Student: The target is a bacterial UPF0758 domain-containing protein: MEKKNNHQSKRDSVTQPWHHPGGKLRETGAESLTDVELLSILISSGIKGKSAEKIAEEILAKFGSFKGIANQPLQKFLQIKGIGDVKIIRIAAAFEIARRIVGQVLKEYEK

The starting nanobody, numbered sequentially along its chain, is: QVQLVESGGGLVQPGRSLRLSCAASGYDISNYAMAWYRQAPGKQRELVASITSYGKAFYADSVKGRFTISRDNGKNTVYLQMNSLKPEDTAVYYCNVNFYRYWGQGTQVTVSS

The predicted pose of the binder on its target:
């Protein structure tokens, strides 16, 4: 007789098993995430007293959008507690990848 | 269903004040950053003010000292107090939750003599 697992040990329907953004991305896809949640995945880890999501919140609250972030000198990120060289390098790399993708798409529309 | 409703806009003279409200329904804003943006005709939408889930606020240079963002988690509402209004503050003002990609209708603010 096949046992259906319709009730897991987790009982809270409003508390998802993937309350971390990485789990949400895996379960529901990238389109469902807020920009804070996406950025927090790139940041990966927090520091004592400040989660990766809180760091991402502060970055987006300060700069307003991914476009606003991309236009910033790296020194502006160092003003945010919990941001060091590793996180800045990750953000810079991700945004350079995005810039190259946009450039390729724009060339396709021009031709 | 999740909704944000902006209100409190209007026509005012330069130097006057307005208070915008953003009421959320369908979810609890306590754990989310909230922000106000504005868009004038023919211009791009720009960040005006933002506040983290833990209460740290940020402002565009053009509004610092004149505008104050605040949140009332008990009323599930975010406010923008706009003092010393100038004609260049004329725009549609939009509320946003956690920098999500969807936008509401906004509320019109017009500052003119």
């Amino acid at each position: 007789m096949e046992k259906k697992n319709n009730h897991q040990s987790k009982r809270d329907s409003v508390t998802q098993p993937w309350h971390h953004p990485g789990g949400k991305l895996r379960e529901t896809g990238a389109e469902s995430l807020t920009d804070v949640e996406l950025l927090s995945i790139l940041i990966s880890s927090g520091i004592k007293g400040k989660s990766a999501e809180k760091i991402a919140e502060e970055i987006l609250a300060k700069f307003g959008s991914f476009k606003g972030i991309a236009n910033q000198p790296l020194q502006k990120f160092l003003q945010i507690k919990g941001i060091g060289d590793v996180k800045i390098i990750r953000i810079a790399a991700a945004f350079e990848i995005a810039r190259r993708i946009v450039g390729q798409v724009l060339k396709e529309y021009e031709k | 269903q999740v909704q944000l409703v902006e209100s409190g806009g209007g026509l005012v003279q330069p130097g006057r004040s307005l208070r915008l409200s953003c009421a959320a329904s369908g979810y609890d804003i306590s754990n989310y950053a909230m922000a106000w943006y504005r868009q004038a005709p023919g211009k791009q939408r720009e960040l005006v003010a933002s506040i983290t889930s833990y209460g740290k606020a940020f402002y565009a240079d053009s509004v610092k000292g004149r505008f104050t963002i605040s949140r009332d988690n008990g009323k599930n509402t975010v406010y923008l107090q706009m003092n010393s209004l100038k004609p260049e503050d004329t725009a549609v003002y939009y509320c946003n939750v956690n920098f999500y990609r969807y936008w509401g209708q906004g509320t019109q603010v017009t500052v003119s003599s």

Where do they meet?

Tutor: On a mostly helical patch of the target, where Val36, Leu60 and Ala61 offer nonpolar surface beside Asp35, Lys54, Glu57, Glu58 and Lys62, with Thr34, Gly64 and Ser65 in adjoining loops. Every structure here is a model, and every verdict on binding is a prediction drawn from it, not a measurement.

Student: The first step combines Y54K, K56P and F99H. In CDR2, Tyr54 touches target Lys54 and Glu58, and Lys56 salt-bridges to Glu58. In CDR3, Phe99 rests on target Val36, Leu60 and Ala61, with a backbone hydrogen bond to Asp35. What happens?

Tutor: This is predicted to destabilize the complex greatly, leaving no reliable pose. Losing a salt bridge and putting a polar ring on nonpolar surface could both hurt, but the effects can't be separated.

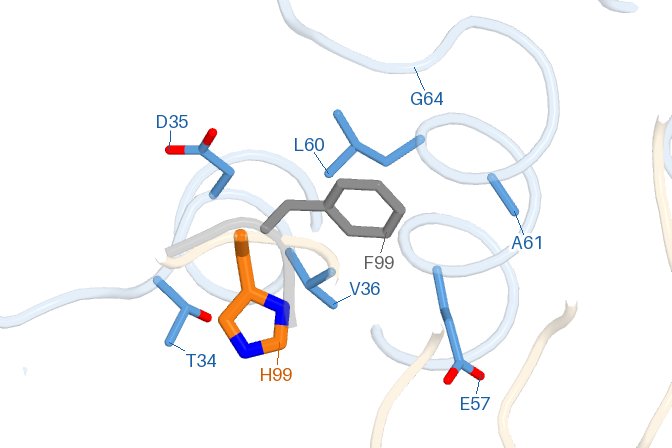
F99H near target Val36, Leu60 and Ala61, with the old side chain gray, the new one orange and target residues blue. Here and below, any dashes link polar atoms that lie close in one sampled model; only those that persist from model to model count as bonds in the text.

Student: What about A33I, in CDR1? Ala33 lies against target Glu57.

Tutor: It comes out behind the start in the prediction. Ile33 also reaches target Leu60 and Ala61, but the pose shifts: framework Tyr37 and Leu47 lose target Gly64, and Phe99 loses target Val36. Isoleucine probably competes for space with the bulky Phe99.

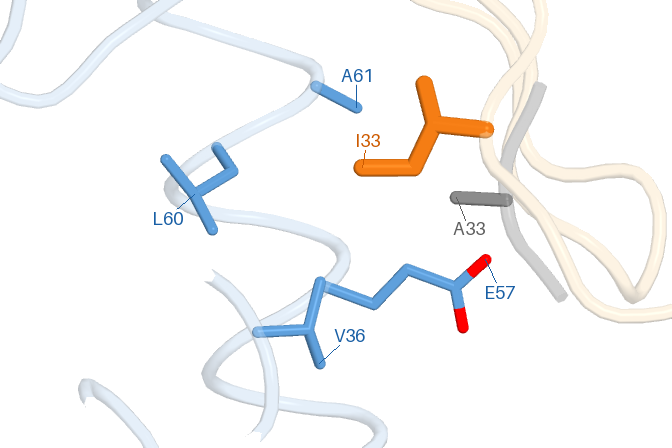
A33I with target Glu57, Leu60 and Ala61.

Student: And Y54Q, Y100R and R101L? Tyr54 hydrogen-bonds to target Glu58, while in CDR3 Tyr100 touches target Thr34 and Arg101 pairs with target Glu31.

Tutor: The variant falls far behind in the prediction and has no dependable placement. Two aromatic rings and a salt bridge go at once, so the cause is unresolved.

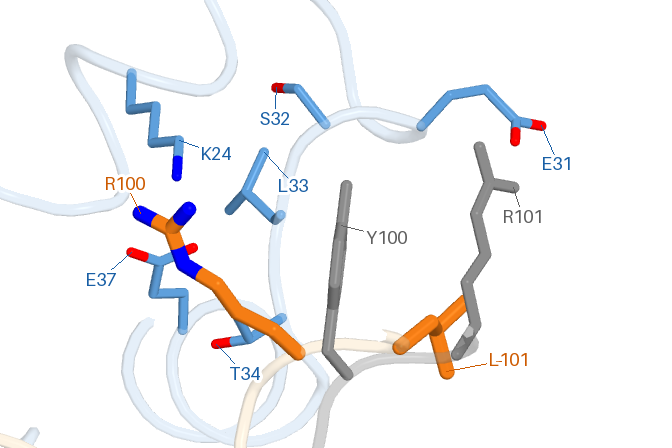
Y100R and R101L overlaid on the earlier pose, near target Glu31 and Thr34.

Student: Next come N31D, S50N and S53K. Asn31 in CDR1 grazes target Glu57. In CDR2, Ser50 hydrogen-bonds to the backbone of target Ala61, and Ser53 to target Lys54 and Glu57.

Tutor: A large destabilization is predicted, and the binder's position is uncertain. The small serines may fit where longer side chains cannot, and Asp31 could repel target Glu57.

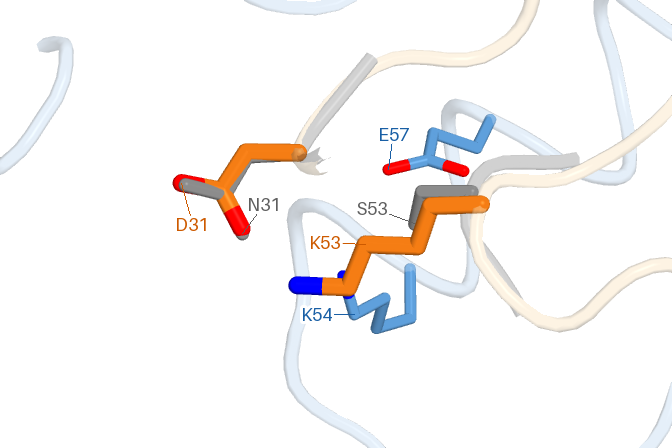
S53K and N31D overlaid on the earlier pose, beside target Lys54 and Glu57.

Student: How do S53P, K56G and N98S fare? Ser53 bonds to target Glu57 through both backbone and side chain, Lys56 pairs with target Glu58, and Asn98 in CDR3 contacts target Thr34 and Val36.

Tutor: They come out far behind, with no trustworthy model of the complex. Proline has neither a backbone NH nor a hydroxyl to donate, which may matter at 53, though the other replacements could contribute.

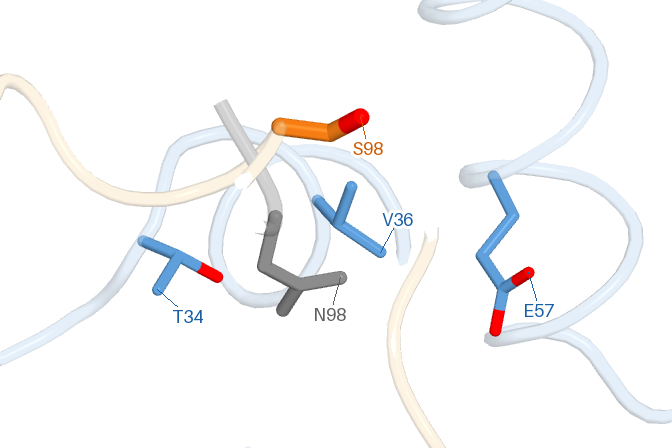
N98S overlaid on the earlier pose, near target Thr34 and Val36.

Student: Take Y54Q, F99L and R101A. The old residues meet target Lys54 and Glu58, the patch around Leu60, and Glu31, respectively.

Tutor: These are predicted to destabilize the complex severely, and no clear pose emerges. Contacts across the whole site are disturbed, so no single replacement takes the blame.

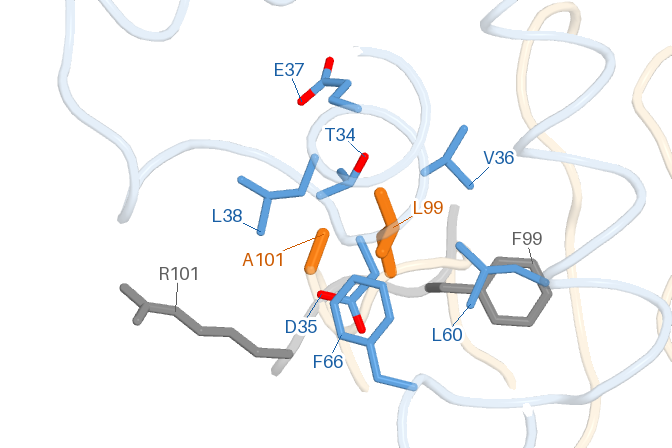
F99L and R101A overlaid on the earlier pose, with target Asp35, Val36 and Leu60.

Student: What does F99V do alone? Phe99 covers target Val36, Leu60 and Ala61.

Tutor: It lands far behind in the prediction, without a settled pose. With only the small Ala33 nearby, valine probably leaves too much of that nonpolar patch uncovered.

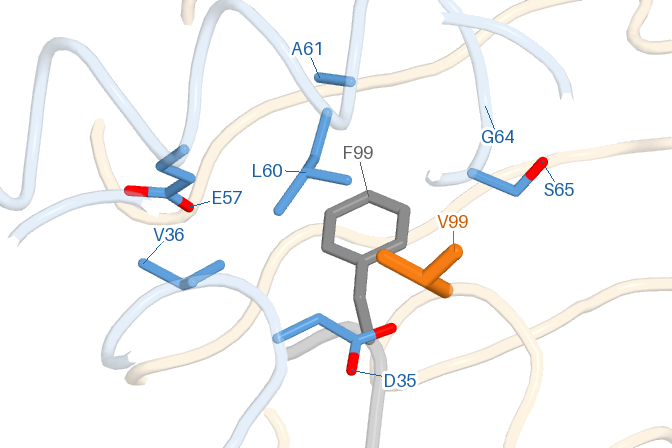
F99V with target Val36, Leu60 and Ala61.

Student: Now S53T, F58H and Y100R. Ser53 bonds to target Lys54 and Glu57, Phe58 in CDR2 lies across target Glu58, Ala61 and Lys62, and Tyr100 touches target Thr34.

Tutor: The predicted destabilization is large, and the binder can't be placed with confidence. Histidine may cover target Ala61 and the carbon stems of its charged neighbors less well, but it isn't tested alone.

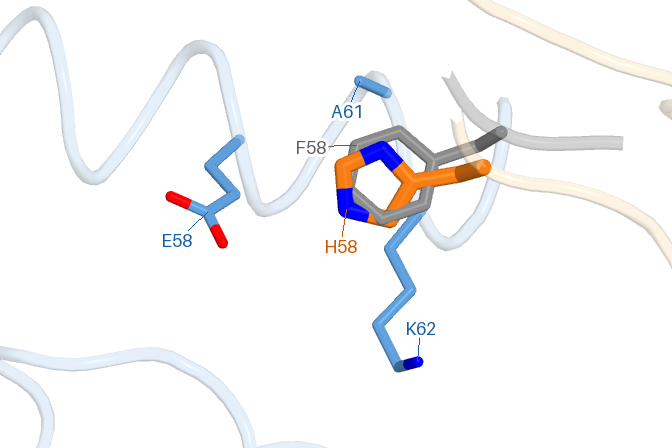
F58H with target Glu58, Ala61 and Lys62.

Student: And S53N by itself? It can hydrogen-bond, as Ser53 does with target Lys54 and Glu57.

Tutor: It still comes out far behind, with no reliable pose. Polarity is apparently not enough, and serine's size and hydroxyl geometry probably matter.

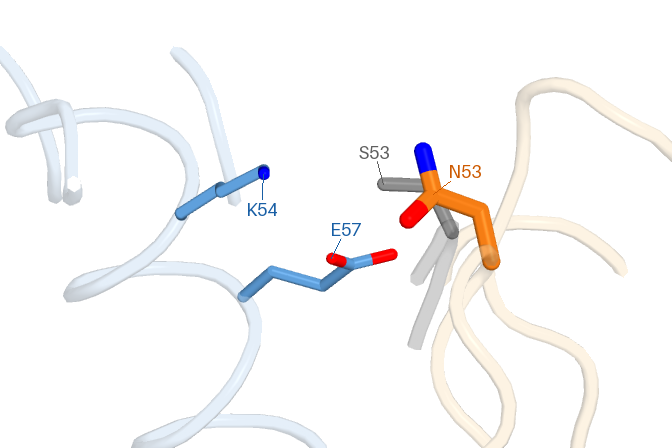
S53N beside target Lys54 and Glu57.

Student: What about Y100Q? Tyr100 leans on target Thr34.

Tutor: This is predicted to stabilize the complex, and it becomes the running best. Gln100 has no persistent target contact, while Ala33 gains a backbone hydrogen bond to target Glu57. Removing the ring may let the binder settle better, though the contacts don't fully explain the gain.

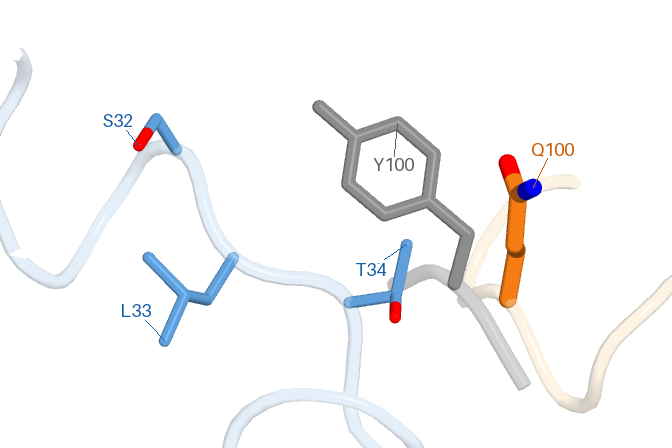
Y100Q near target Ser32, Leu33 and Thr34.

Student: With Gln100 carried forward, how does A33Y do? Ala33 touches target Glu57 and bonds to it through the backbone.

Tutor: It comes out far behind the running best. Tyr33 spreads over target Val36, Glu57, Leu60 and Ala61, but Ser53 loses its bond to target Lys54, and framework Gln44 and Leu47 lose target Lys67 and Gly64. A second ring beside Phe99 probably crowds the patch.

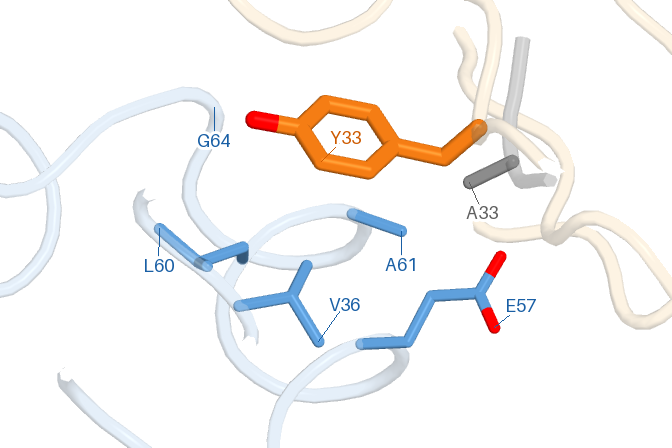
A33Y with target Val36, Glu57, Leu60 and Ala61.

Student: And F99W, where Phe99 sits on target Val36, Leu60 and Ala61?

Tutor: The prediction is a large destabilization. Trp99 keeps those contacts and adds target Glu57, but the bonds from Ala33 to target Glu57 and from Ser53 to target Lys54 disappear. The bigger ring seems to displace its neighbors.

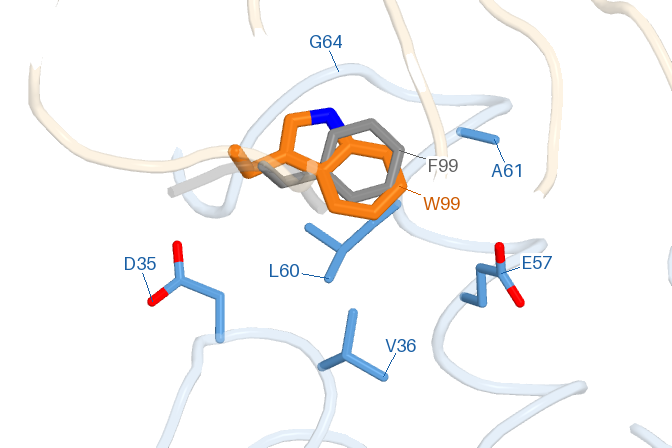
F99W with target Val36, Glu57, Leu60 and Ala61.

Student: What does A33K do, given that Ala33 touches the acidic target Glu57?

Tutor: It is predicted to destabilize the complex greatly, and no credible pose remains. A salt bridge looks possible, but this position also faces target Leu60 and Ala61, where burying a charge is probably costly.

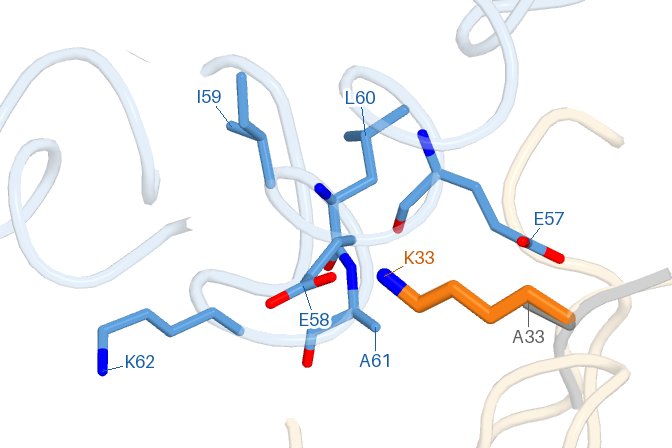
A33K overlaid on the earlier pose, near target Glu57, Leu60 and Ala61.

Student: Then K56S, replacing the lysine that salt-bridges to target Glu58?

Tutor: It comes out about level, so the running best keeps Lys56. Ser56 only brushes target Glu58. Ala33 loses target Glu57 and Tyr37 its bond to target Gly64, while Thr52, Leu47 and Tyr54 gain contacts. The salt bridge appears dispensable, perhaps because those gains compensate.

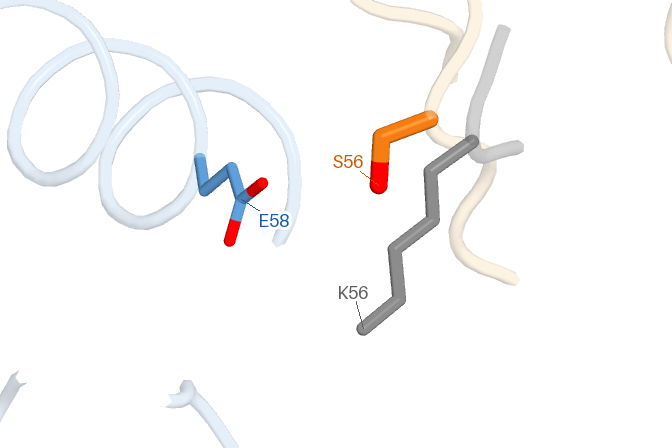
K56S beside target Glu58.

Student: How about S53F, at the serine bonded to target Lys54 and Glu57?

Tutor: The prediction puts it far behind. Phe53 keeps the backbone bond to target Glu57 and lies against that residue, but the hydroxyl's bonds are gone and Ala33 loses target Glu57. This again suggests a place for a small polar side chain.

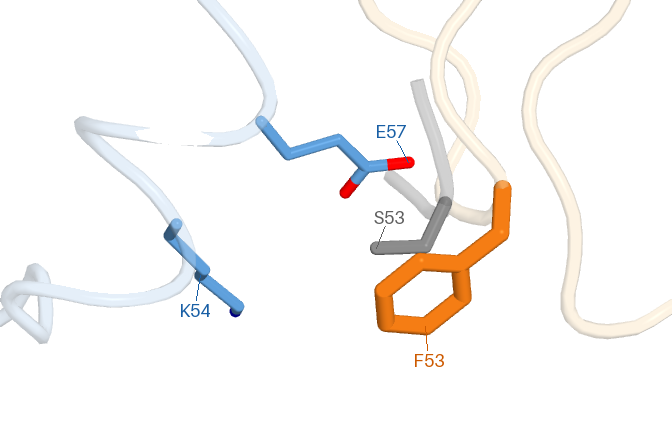
S53F with target Lys54 and Glu57.

Student: Next are A33I, M34A and F99V together. Ala33 touches target Glu57, Met34 in CDR1 has no lasting target contact, and Phe99 covers target Val36, Leu60 and Ala61.

Tutor: The combination is predicted to stabilize the complex and becomes the running best. Ile33 contacts target Glu57, Leu60 and Ala61, Val99 contacts target Asp35 and Leu60, and Ala34 stays off the interface. Thr52 and Tyr54 gain packing on target Glu57, although Ser53 loses target Lys54 and some framework contacts go.

Student: Yet A33I and F99V each fell behind alone.

Tutor: They may be complementary, with valine making room and isoleucine covering what it vacates. That is an inference, because M34A comes along too and the single replacements lacked Gln100.

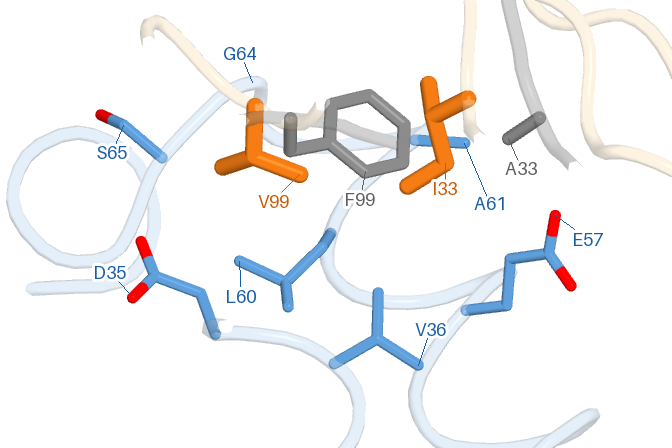
F99V and A33I with target Asp35, Glu57, Leu60 and Ala61.

Student: On that design, what about I33L, Y54Q and N98Y? Ile33 touches target Glu57, Leu60 and Ala61. Tyr54 lies along target Lys54, Glu57 and Glu58, bonding to Glu58, and Asn98 now only grazes target Thr34.

Tutor: They come out far behind the running best. Leu33 loses target Glu57 and Gln54 retains only target Lys54, while Tyr98 meets target Thr34 and Gln100 bonds to the backbone of target Gly64. Thinner coverage of the glutamates is a plausible cause, though no replacement is isolated.

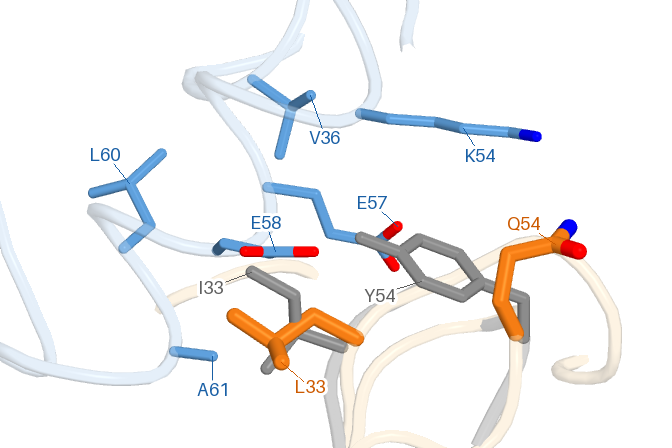
I33L and Y54Q with target Lys54, Glu57, Glu58 and Leu60.

Student: And I33H alone, where Ile33 meets target Glu57, Leu60 and Ala61?

Tutor: It is predicted to destabilize the complex. His33 keeps only target Ala61. Tyr54 loses target Glu57 and Val99 loses target Asp35, although Gln100 gains a bond to target Gly64. A flat, polar ring probably fills this space less well than isoleucine.

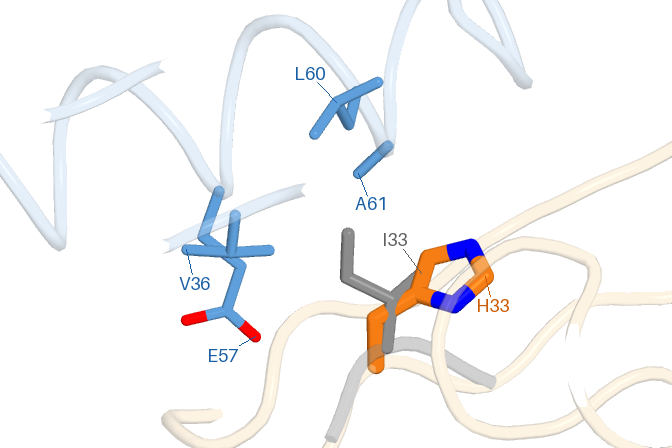
I33H with target Glu57, Leu60 and Ala61.

Student: Which design is best overall?

Tutor: The one carrying A33I, M34A, F99V and Y100Q, which comes out far ahead of the start in the prediction and has a confidently modelled interface. Its sequence is: QVQLVESGGGLVQPGRSLRLSCAASGYDISNYIAAWYRQAPGKQRELVASITSYGKAFYADSVKGRFTISRDNGKNTVYLQMNSLKPEDTAVYYCNVNVQRYWGQGTQVTVSS

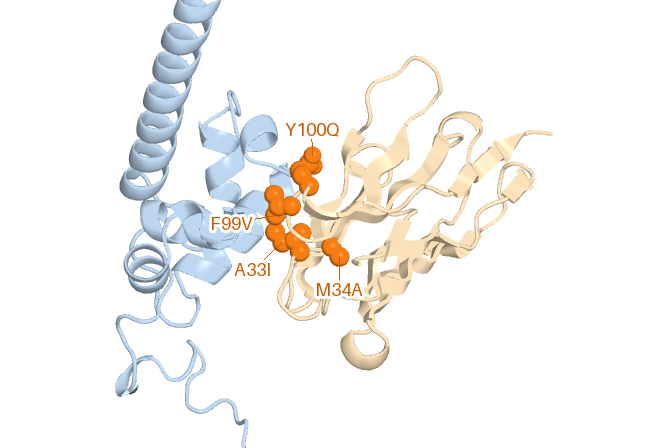
The whole final complex, with the target pale blue, the binder pale orange and the side chains that differ from the start as orange spheres.

Student: So what does this target want from a binder?

Tutor: The predictions favor nonpolar cover for target Leu60 and Ala61, with binder positions 33 and 99 sized as a pair. Ile33 with Val99 does best, in a design that also has Ala34. At 100, glutamine is favored over tyrosine, and it ends up against target Ser65.

Along the target's charged helix, they favor the small Ser53 hydrogen-bonding to Glu57. The best design also keeps Thr52 and the rings of Tyr54 and Phe58 against that helix, with Ser50 and Tyr37 bonded to the backbone of target Ala61 and Gly64, though none of these is tested alone. Lys56 can give way to serine with little predicted change.

They disfavor lysine, histidine or tyrosine at 33, larger residues at 53, tryptophan at 99, and enlarging 33 or shrinking 99 on its own.